Design review of a minibinder against the bacterial UPF0102 protein A3B66_04435

The starting design is an 85-residue minibinder that lays its second and third helices against a largely hydrophobic helix of its target, the bacterial UPF0102 protein A3B66_04435. All structures and binding outcomes described here are computational estimates, and none has been measured.

Target sequence: MPKLPPSFKPTNYLRGMIAEIYAILYLTLKGYRILAWRYKTPVGEVDIIAKRGRVVSFVEVKLRPDMDSGLYAITPRAQQRIARAAGHFMVSHPRLQALSQRFDALVVCGFLVRHLDNAWISPT

Starting binder sequence: QPSSSLVRYDREEFVRYFRRLAARQGLDPDAAEELAEEFLEMMSGESGEIVFPARLQAAFERVLDRFLRYVVELEDDEEEEEEEQ

Structure prediction before any mutation:
Amino acid sequence: MPKLPPSFKPTNYLRGMIAEIYAILYLTLKGYRILAWRYKTPVGEVDIIAKRGRVVSFVEVKLRPDMDSGLYAITPRAQQRIARAAGHFMVSHPRLQALSQRFDALVVCGFLVRHLDNAWISPT
Amino acid sequence: QPSSSLVRYDREEFVRYFRRLAARQGLDPDAAEELAEEFLEMMSGESGEIVFPARLQAAFERVLDRFLRYVVELEDDEEEEEEEQ
Repeated sequence: MPKLPPSFKPTNYLRGMIAEIYAILYLTLKGYRILAWRYKTPVGEVDIIAKRGRVVSFVEVKLRPDMDSGLYAITPRAQQRIARAAGHFMVSHPRLQALSQRFDALVVCGFLVRHLDNAWISPT
Repeated sequence: QPSSSLVRYDREEFVRYFRRLAARQGLDPDAAEELAEEFLEMMSGESGEIVFPARLQAAFERVLDRFLRYVVELEDDEEEEEEEQ
């Protein structure tokens, strides 16, 4: 009997990872260099870290069913976790510390991408 | 100026390509085919094909390899964490 998966239905987690792949391709097309994907630390995580010119962007990717359902809401808790992971990254990469930091959201809905640069300002 | 040339995978071409990459990571062929179908659903749009600028081919392959490795490692990491408790 062949071992076929009975019905492999992607979880929201796996669909989120596929959306991140699409985001990476989008950012690459726009001239970004991808520095990290799914950067995890004990204190937080960042979906994508990318650089273009003298700016390091810490990007949160959101997969949404449509573009008009509160696309920009990144909770204060998520913002803090991203900021902590960004600090961890910059300590580990001293050659990047002179560059400007930016916190972005990238919303994926089907083939539509909305890149919100400077989506929020990092808390102190 | 960006290149106007495109890379194009129809469904059969993409599934075959994806399964080849997945086999290098040791992923079950049936699981690989179902993941490939999900990529087609999310990325092909109404055409049923995956299409992107040719200059992105190497980046596309690299990120797919990392995705497949991550999927396999995620299962191993979960087993490792359970054993450590």

From the binder's helix 2, F39, M42 and M43 together cover target I18, A19, I21 and Y22, while binder E38 forms a salt bridge with target R15. Helix 3 runs along the same target helix. Binder L56 and F60 meet target L25, T28 and L29 at one end, binder V63 and F67 sit over target I21 and W37 in the middle, and binder Y70 and L74 reach target M17 and Y13 at the other end. Each design below is made from the best one so far, called the parent, and is compared with it. Mutations are always in the binder.

The first design carries V63L in helix 3, and the modelled interface improves greatly. Valine already touches target I21, I24 and W37, and leucine keeps these neighbors while also reaching target L25. The likely explanation is that the longer side chain fills a hydrophobic hollow that valine leaves partly empty. V63L is carried forward.

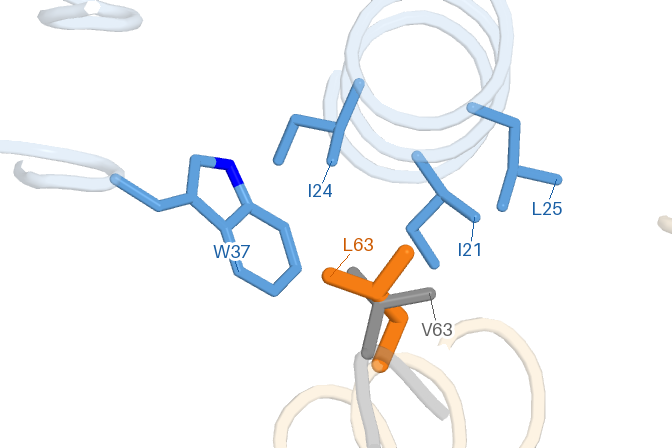
Binder mutation V63L is shown with target I21, I24, L25 and W37, with the old side chain in gray, the new one in orange and target residues in blue. In every panel, a dashed line is a polar contact in that particular model; the description keeps to bonds found in a majority of the models.

Combining F60I with L63M gives a large predicted loss. In the parent, binder F60 rests on target I21 and L25, and binder L63 shares that patch and extends it to target I24 and W37. The variant cannot be placed reliably on the target, so its contacts are unknown. Both replacements are hydrophobic, which suggests that shape matters here as well as hydrophobicity, but their effects cannot be separated. The parent stays.

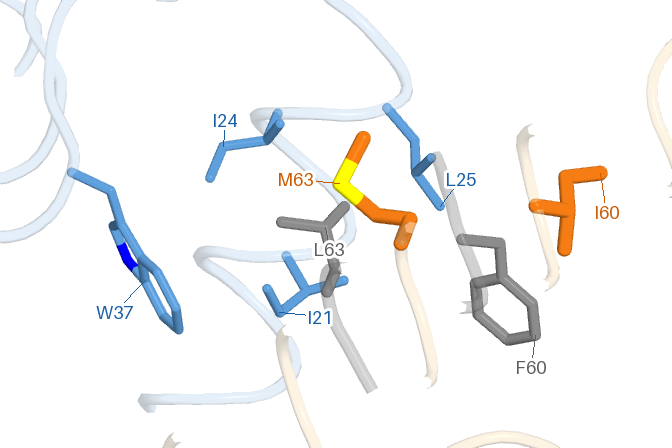
Binder mutations F60I and L63M are shown with target I21, I24, L25 and W37.

E46P, in the loop after helix 2, comes out ahead in the prediction. Glutamate only grazes target F111, whereas proline settles against it. Elsewhere, binder Y70 gains contact with target L14, and binder M42 loses contact with target R15. Proline offers a nonpolar ring to the aromatic side chain and also restricts the loop backbone, and either property could account for the gain. E46P joins V63L in the parent.

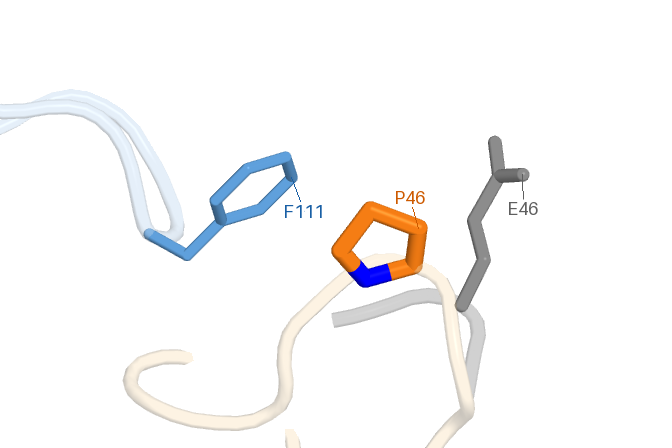
Binder mutation E46P is shown with target F111.

The pair A59L and L74M, both in helix 3, is computed to be favorable. Alanine at 59 has no consistent contact with the target, but leucine reaches target L25 and T28. At 74, a glancing contact with target L14 becomes a fuller one with methionine. Each mutation plausibly buries more nonpolar surface, at opposite ends of the interface, and neither can be credited alone. Both are kept, so the parent now carries E46P, A59L, V63L and L74M.

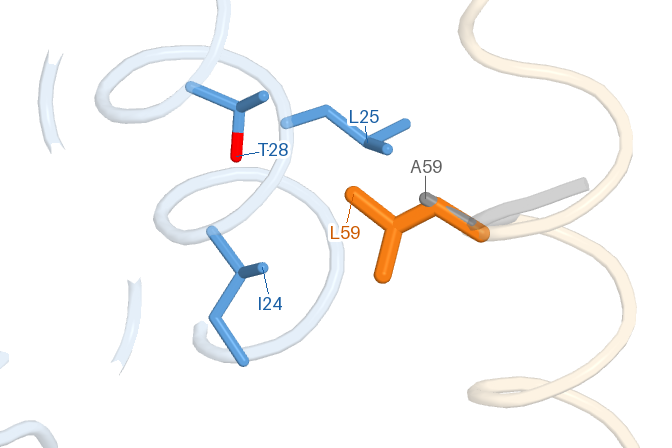
Binder mutation A59L is shown with target I24, L25 and T28.

With E34M in helix 2 and G45S in the following loop, the prediction is essentially unchanged. Glutamate at 34 touches target P10, and methionine spreads over target F8 and K9 as well. Serine at 45 gives up glycine's faint contact with target F111. The added contacts may be worth little, or the two mutations may offset each other. Neither is carried forward.

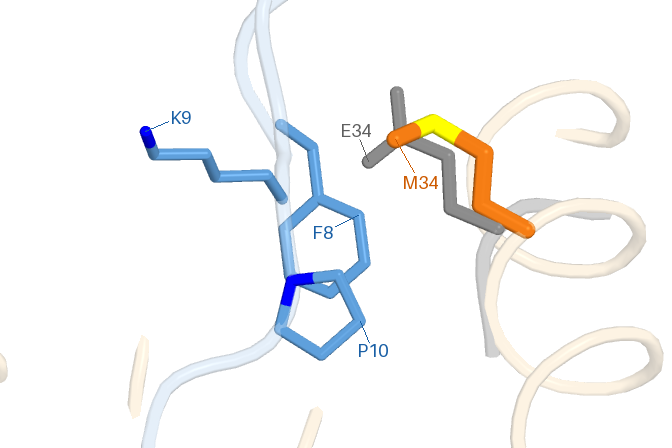
Binder mutation E34M is shown with target F8, K9 and P10.

A design with A31V in helix 2 and Y70E in helix 3 comes out level with the parent in the prediction. Valine at 31 meets target F8 just as alanine does. Tyrosine at 70 lies across target Y13, L14 and M17, while glutamate lets go of L14, keeps the others and adds a hydrogen bond to Y13. Binder M74 also picks up target Y13, and binder R66 comes close to the like-charged target R38. The new interactions may roughly pay for the lost aromatic surface and the repulsion. The parent is retained.

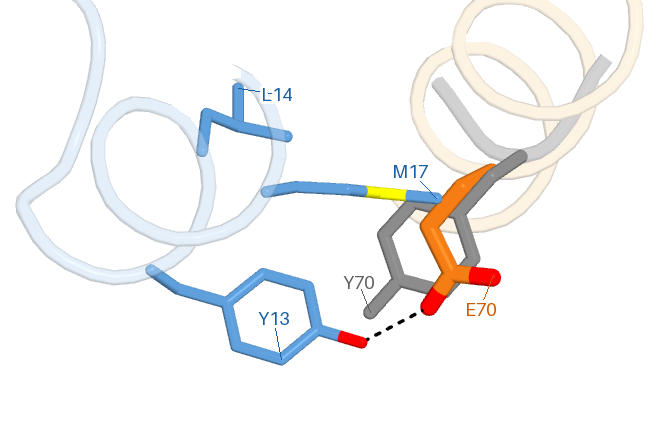
Binder mutation Y70E is shown with target Y13, L14 and M17.

E82K, near the end of helix 3, makes no appreciable difference to the modelled interface. Neither glutamate nor lysine holds a lasting contact with the target, which is probably why even a charge reversal is tolerated. The mutation is not kept.

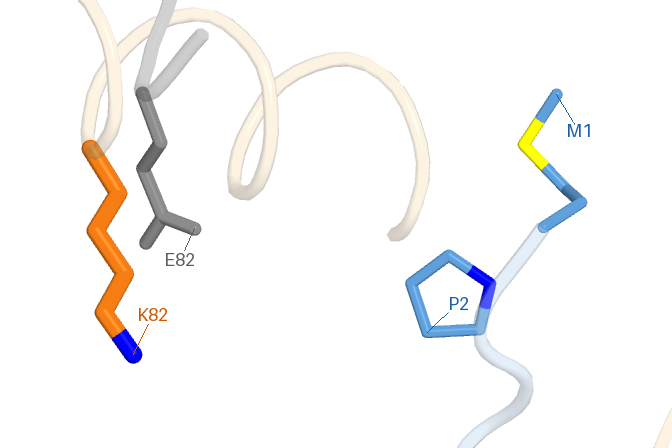
Binder mutation E82K is shown with target M1 and P2.

When L63A and E78L are made together in helix 3, the modelled interface deteriorates. Alanine at 63 still touches target I21 and W37 but no longer reaches I24. Leucine at 78 finds target L4, where glutamate has no stable partner. Binder L56 gains target L25, and the backbone hydrogen bond that the parent makes between binder M42 and target F111 disappears. Given the earlier result with V63L, underfilling the hollow at 63 is the likelier cause, although this design does not isolate it. Both mutations are dropped.

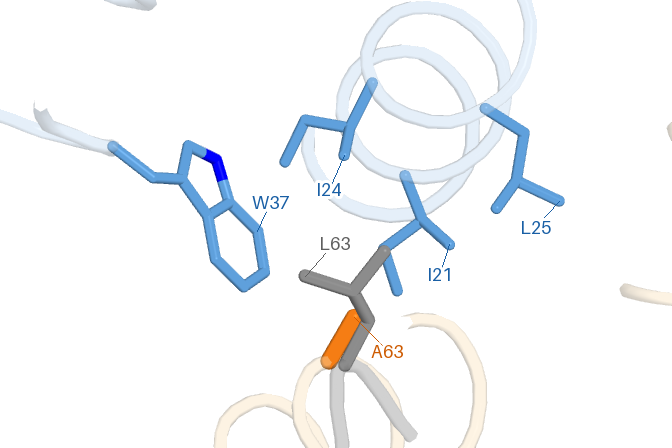
Binder mutation L63A is shown with target I21, I24, L25 and W37.

The loop mutation S44A is computed to be neutral. Serine and alanine each just brush target F111, so the serine hydroxyl appears to contribute little to the interface. The parent keeps its serine.

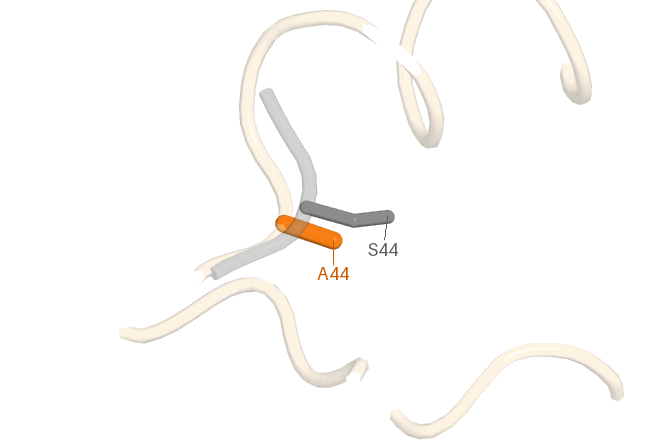
Binder mutation S44A is shown, with no target residue close enough to be drawn.

The design carrying L59W is expected to be a weaker binder than the parent. Tryptophan keeps leucine's contacts with target L25 and T28 and adds target I24 and I34, and binder F52 now meets target L25. However, binder L56 loses target L29, binder F60 loses target I21, and the backbone hydrogen bond from binder M42 to target F111 is gone. The bulky ring seems to win its own contacts at the expense of the fit around it. Leucine stays at 59.

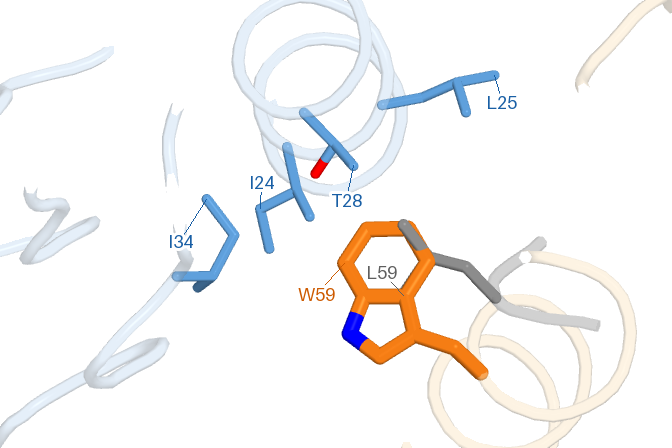
Binder mutation L59W is shown with target I24, L25, T28 and I34.

L56F together with L59I falls far behind in the prediction. Phenylalanine at 56 lies against target T28 and L29, as leucine does, but isoleucine at 59 only skims target L25 and T28, and the binder shifts on the target. The larger ring could be propping helix 3 away, or isoleucine, which branches close to the backbone, could be a poor match for the space leucine fills. The pair does not distinguish these explanations, and neither mutation is kept.

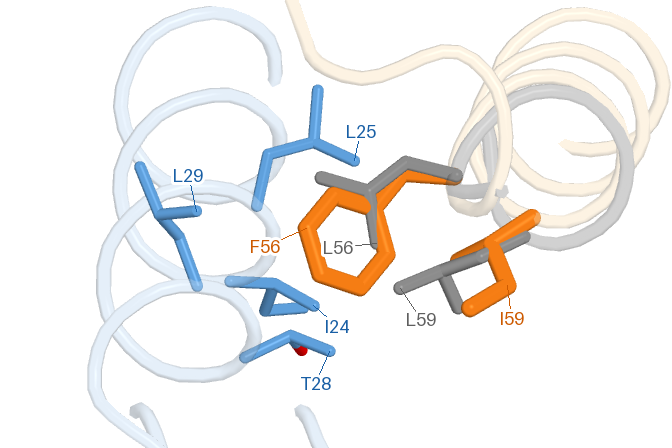
Binder mutations L56F and L59I are shown with target I24, L25, T28 and L29.

E75V in helix 3 brings neither a predicted gain nor a loss. Glutamate has a marginal contact with target F8, while valine rests against target L4 and P5, and binder M74 gains target F8. These residues lie near the target's N-terminus, at the edge of the site, where extra nonpolar contact seems to count for little. The parent is unchanged.

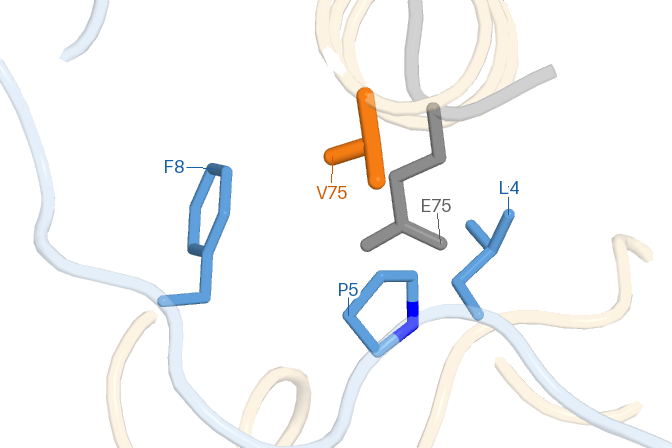
Binder mutation E75V is shown with target L4, P5 and F8.

E38P in helix 2 leaves the prediction about where it was. Glutamate touches target P10, R15 and I18 and forms the salt bridge with R15. Proline stays against R15 and I18 but has no charge to offer, and binder E41 takes over the salt bridge. Binder A31, L35 and M74 lose their contacts with target F8, P10 and L14, respectively. The substitute ion pair may help explain why a residue that usually strains a helix is tolerated. E38P is not carried forward.

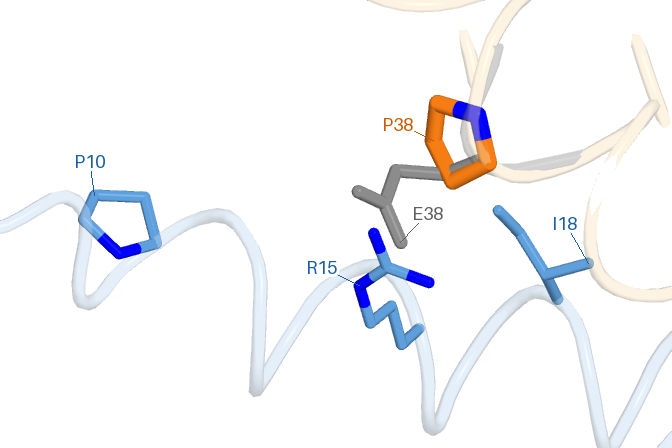
Binder mutation E38P is shown with target P10, R15 and I18.

F67Y in helix 3 is computed to be strongly unfavorable. The parent's phenylalanine sits among target L14, M17, I18 and I21, and with tyrosine the prediction yields no trustworthy bound arrangement. The only chemical difference is a hydroxyl group. A reasonable inference is that this nonpolar pocket offers it neither room nor a hydrogen-bonding partner. The parent keeps F67.

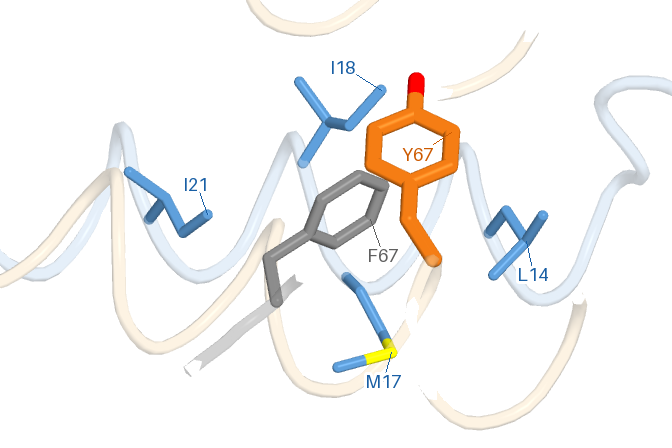
Binder mutation F67Y is shown with target L14, M17, I18 and I21, with the variant laid onto the parent's pose.

With F67W and E75M together, the modelled interface deteriorates sharply. Tryptophan touches target L14, M17, I18 and I21, just as phenylalanine does, while methionine at 75 loses glutamate's slight contact with target F8. Much of the change appears in helix 2, where binder A31 leaves target F8 and binder L35 and E38 leave target P10. A new salt bridge from binder E41 to target R15, and new contacts from binder M43 and L56 to target I18 and L25, do not compensate. Since position 75 tolerates valine and position 67 does not tolerate tyrosine, the larger ring is the more probable cause, though it is not tested alone. Both mutations are discarded.

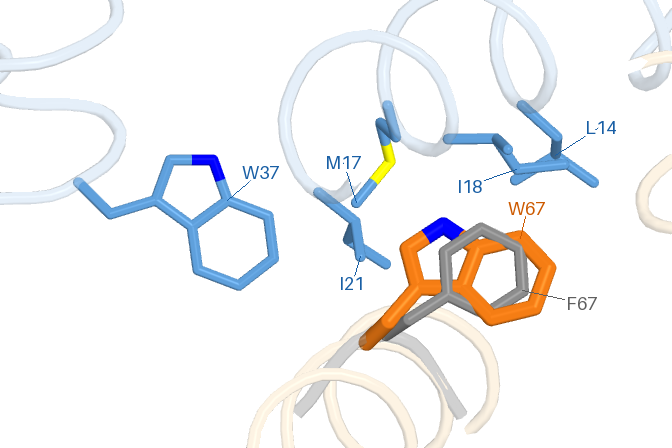
Binder mutation F67W is shown with target L14, M17, I18, I21 and W37.

E38K produces a large predicted loss. Lysine holds none of glutamate's contacts with target P10, R15 and I18, and the binder moves to a different position. Binder A31 and L35 come away from target F8 and P10, and binder M42 loses its backbone hydrogen bond with target F111. Because proline is tolerated at 38, removing the glutamate is not a sufficient explanation. Placing a positive charge beside target R15 more likely does the damage. The parent stands.

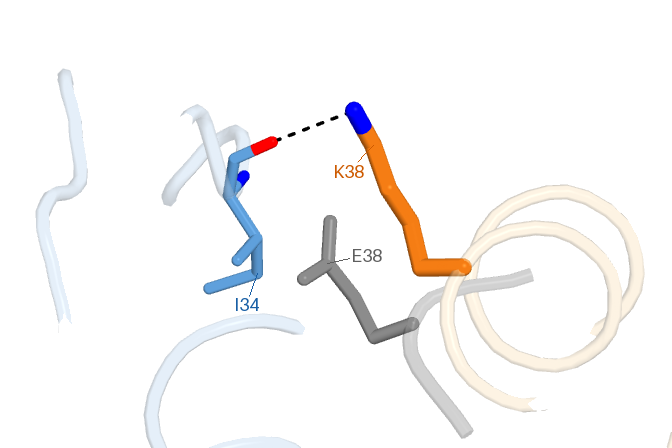
Binder mutation E38K is shown with target I34, with the parent laid onto the new pose.

For E82W, the computed result is much the same as the parent's. Tryptophan, like glutamate and lysine, makes no persistent contact with the target from this position, which appears to lie outside the interface. The mutation is not adopted.

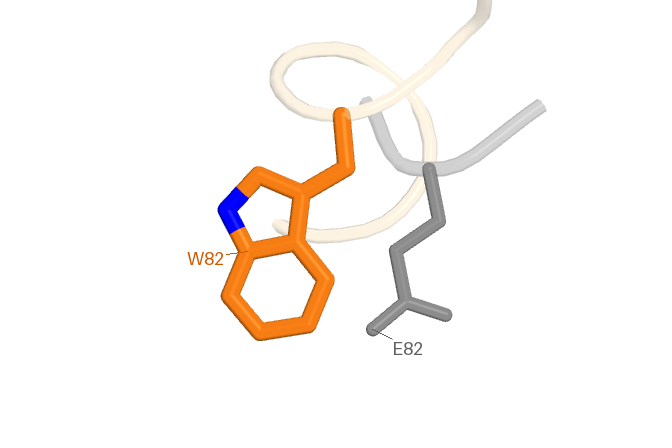
Binder mutation E82W is shown with the parent laid onto the new pose and no target residue close enough to be drawn.

L63E is expected to make a much weaker binder. Where leucine touches target I21, I24 and W37, glutamate retains only I21. Binder R66 loses its hydrogen bond to the backbone of target W37, and binder L35 and M74 lose target P10 and L14, although binder L56 gains target L25. Stripping water from a carboxylate is costly, and this hydrophobic hollow presumably offers nothing in return. Leucine remains at 63.

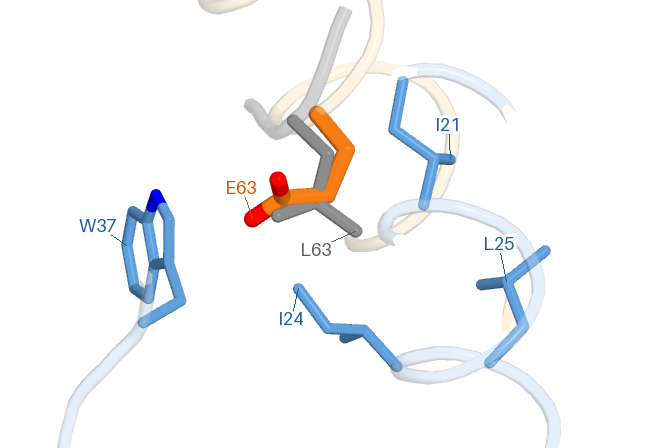
Binder mutation L63E is shown with target I21, I24, L25 and W37.

L27Q, in the loop before helix 2, comes out far behind in the prediction. Leucine has no regular contact with the target, whereas glutamine touches target L4 and hydrogen-bonds to the backbone of target P2 and L4. The binder shifts, with its L35 moving from target P10 to L14, its M43 reaching target I18 and its E41 pairing with target R15. Binder A31 loses target F8, and the backbone hydrogen bond between binder M42 and target F111 breaks. The new hydrogen bonds may draw the binder out of position, or the leucine may be needed to support the binder's own fold. The contacts do not settle which, and the mutation is not kept.

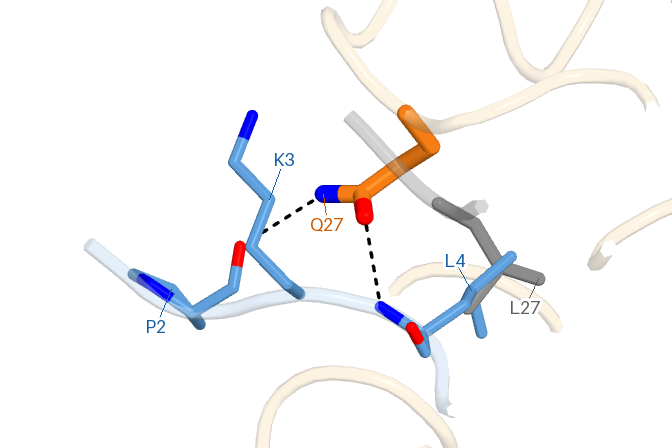
Binder mutation L27Q is shown with target P2, K3 and L4, with the parent laid onto the new pose.

The best design overall is the parent carrying E46P, A59L, V63L and L74M. It comes out far ahead of the starting design in the prediction, and its interface is modelled with confidence.

Final binder sequence: QPSSSLVRYDREEFVRYFRRLAARQGLDPDAAEELAEEFLEMMSGPSGEIVFPARLQALFERLLDRFLRYVVEMEDDEEEEEEEQ

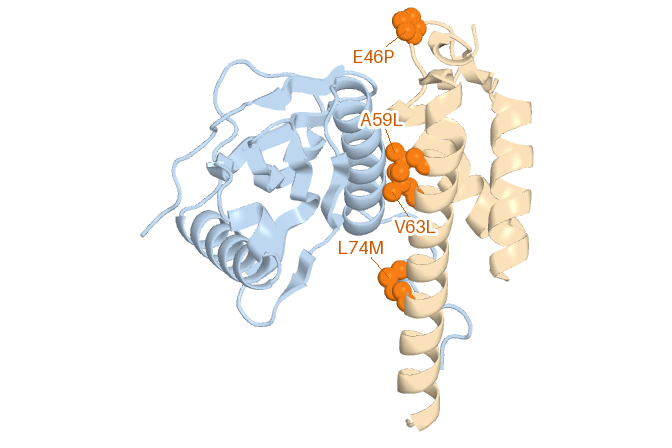
The whole final complex is shown with the target in pale blue, the binder in pale orange and the side chains changed by E46P, A59L, V63L and L74M as orange spheres.

Against this target, the predictions favor closely fitted nonpolar side chains along the target helix from L14 to L29. Binder positions 63 and 67 stand out at the center. Leucine is the best residue tried at 63, facing target I21, I24 and W37, and phenylalanine is the best tried at 67, among target L14, M17, I18 and I21. Leucine at 59 and methionine at 74 are favored as a pair. Binder L56 and F60 are worth preserving, although each is changed only alongside another mutation. On the other side of the interface, the predictions favor proline at 46 against target F111, and are consistent with a benefit from an acidic residue within reach of target R15. Binder F39, M42 and M43 supply nonpolar contact from helix 2 but remain untested.

The predictions disfavor an acidic residue at 63, a hydroxyl or probably a larger ring at 67, tryptophan at 59, lysine at 38 and glutamine at 27. A shifted binder, or loss of the backbone hydrogen bond between binder M42 and target F111, repeatedly accompanies a predicted loss. Binder positions 44, 75 and 82 accept the single mutations tried without benefit, and no design that adds contacts to the target's N-terminal stretch, up to P10, comes out ahead. The predicted gains come from filling space at the existing hydrophobic site while leaving the binder seated as it is.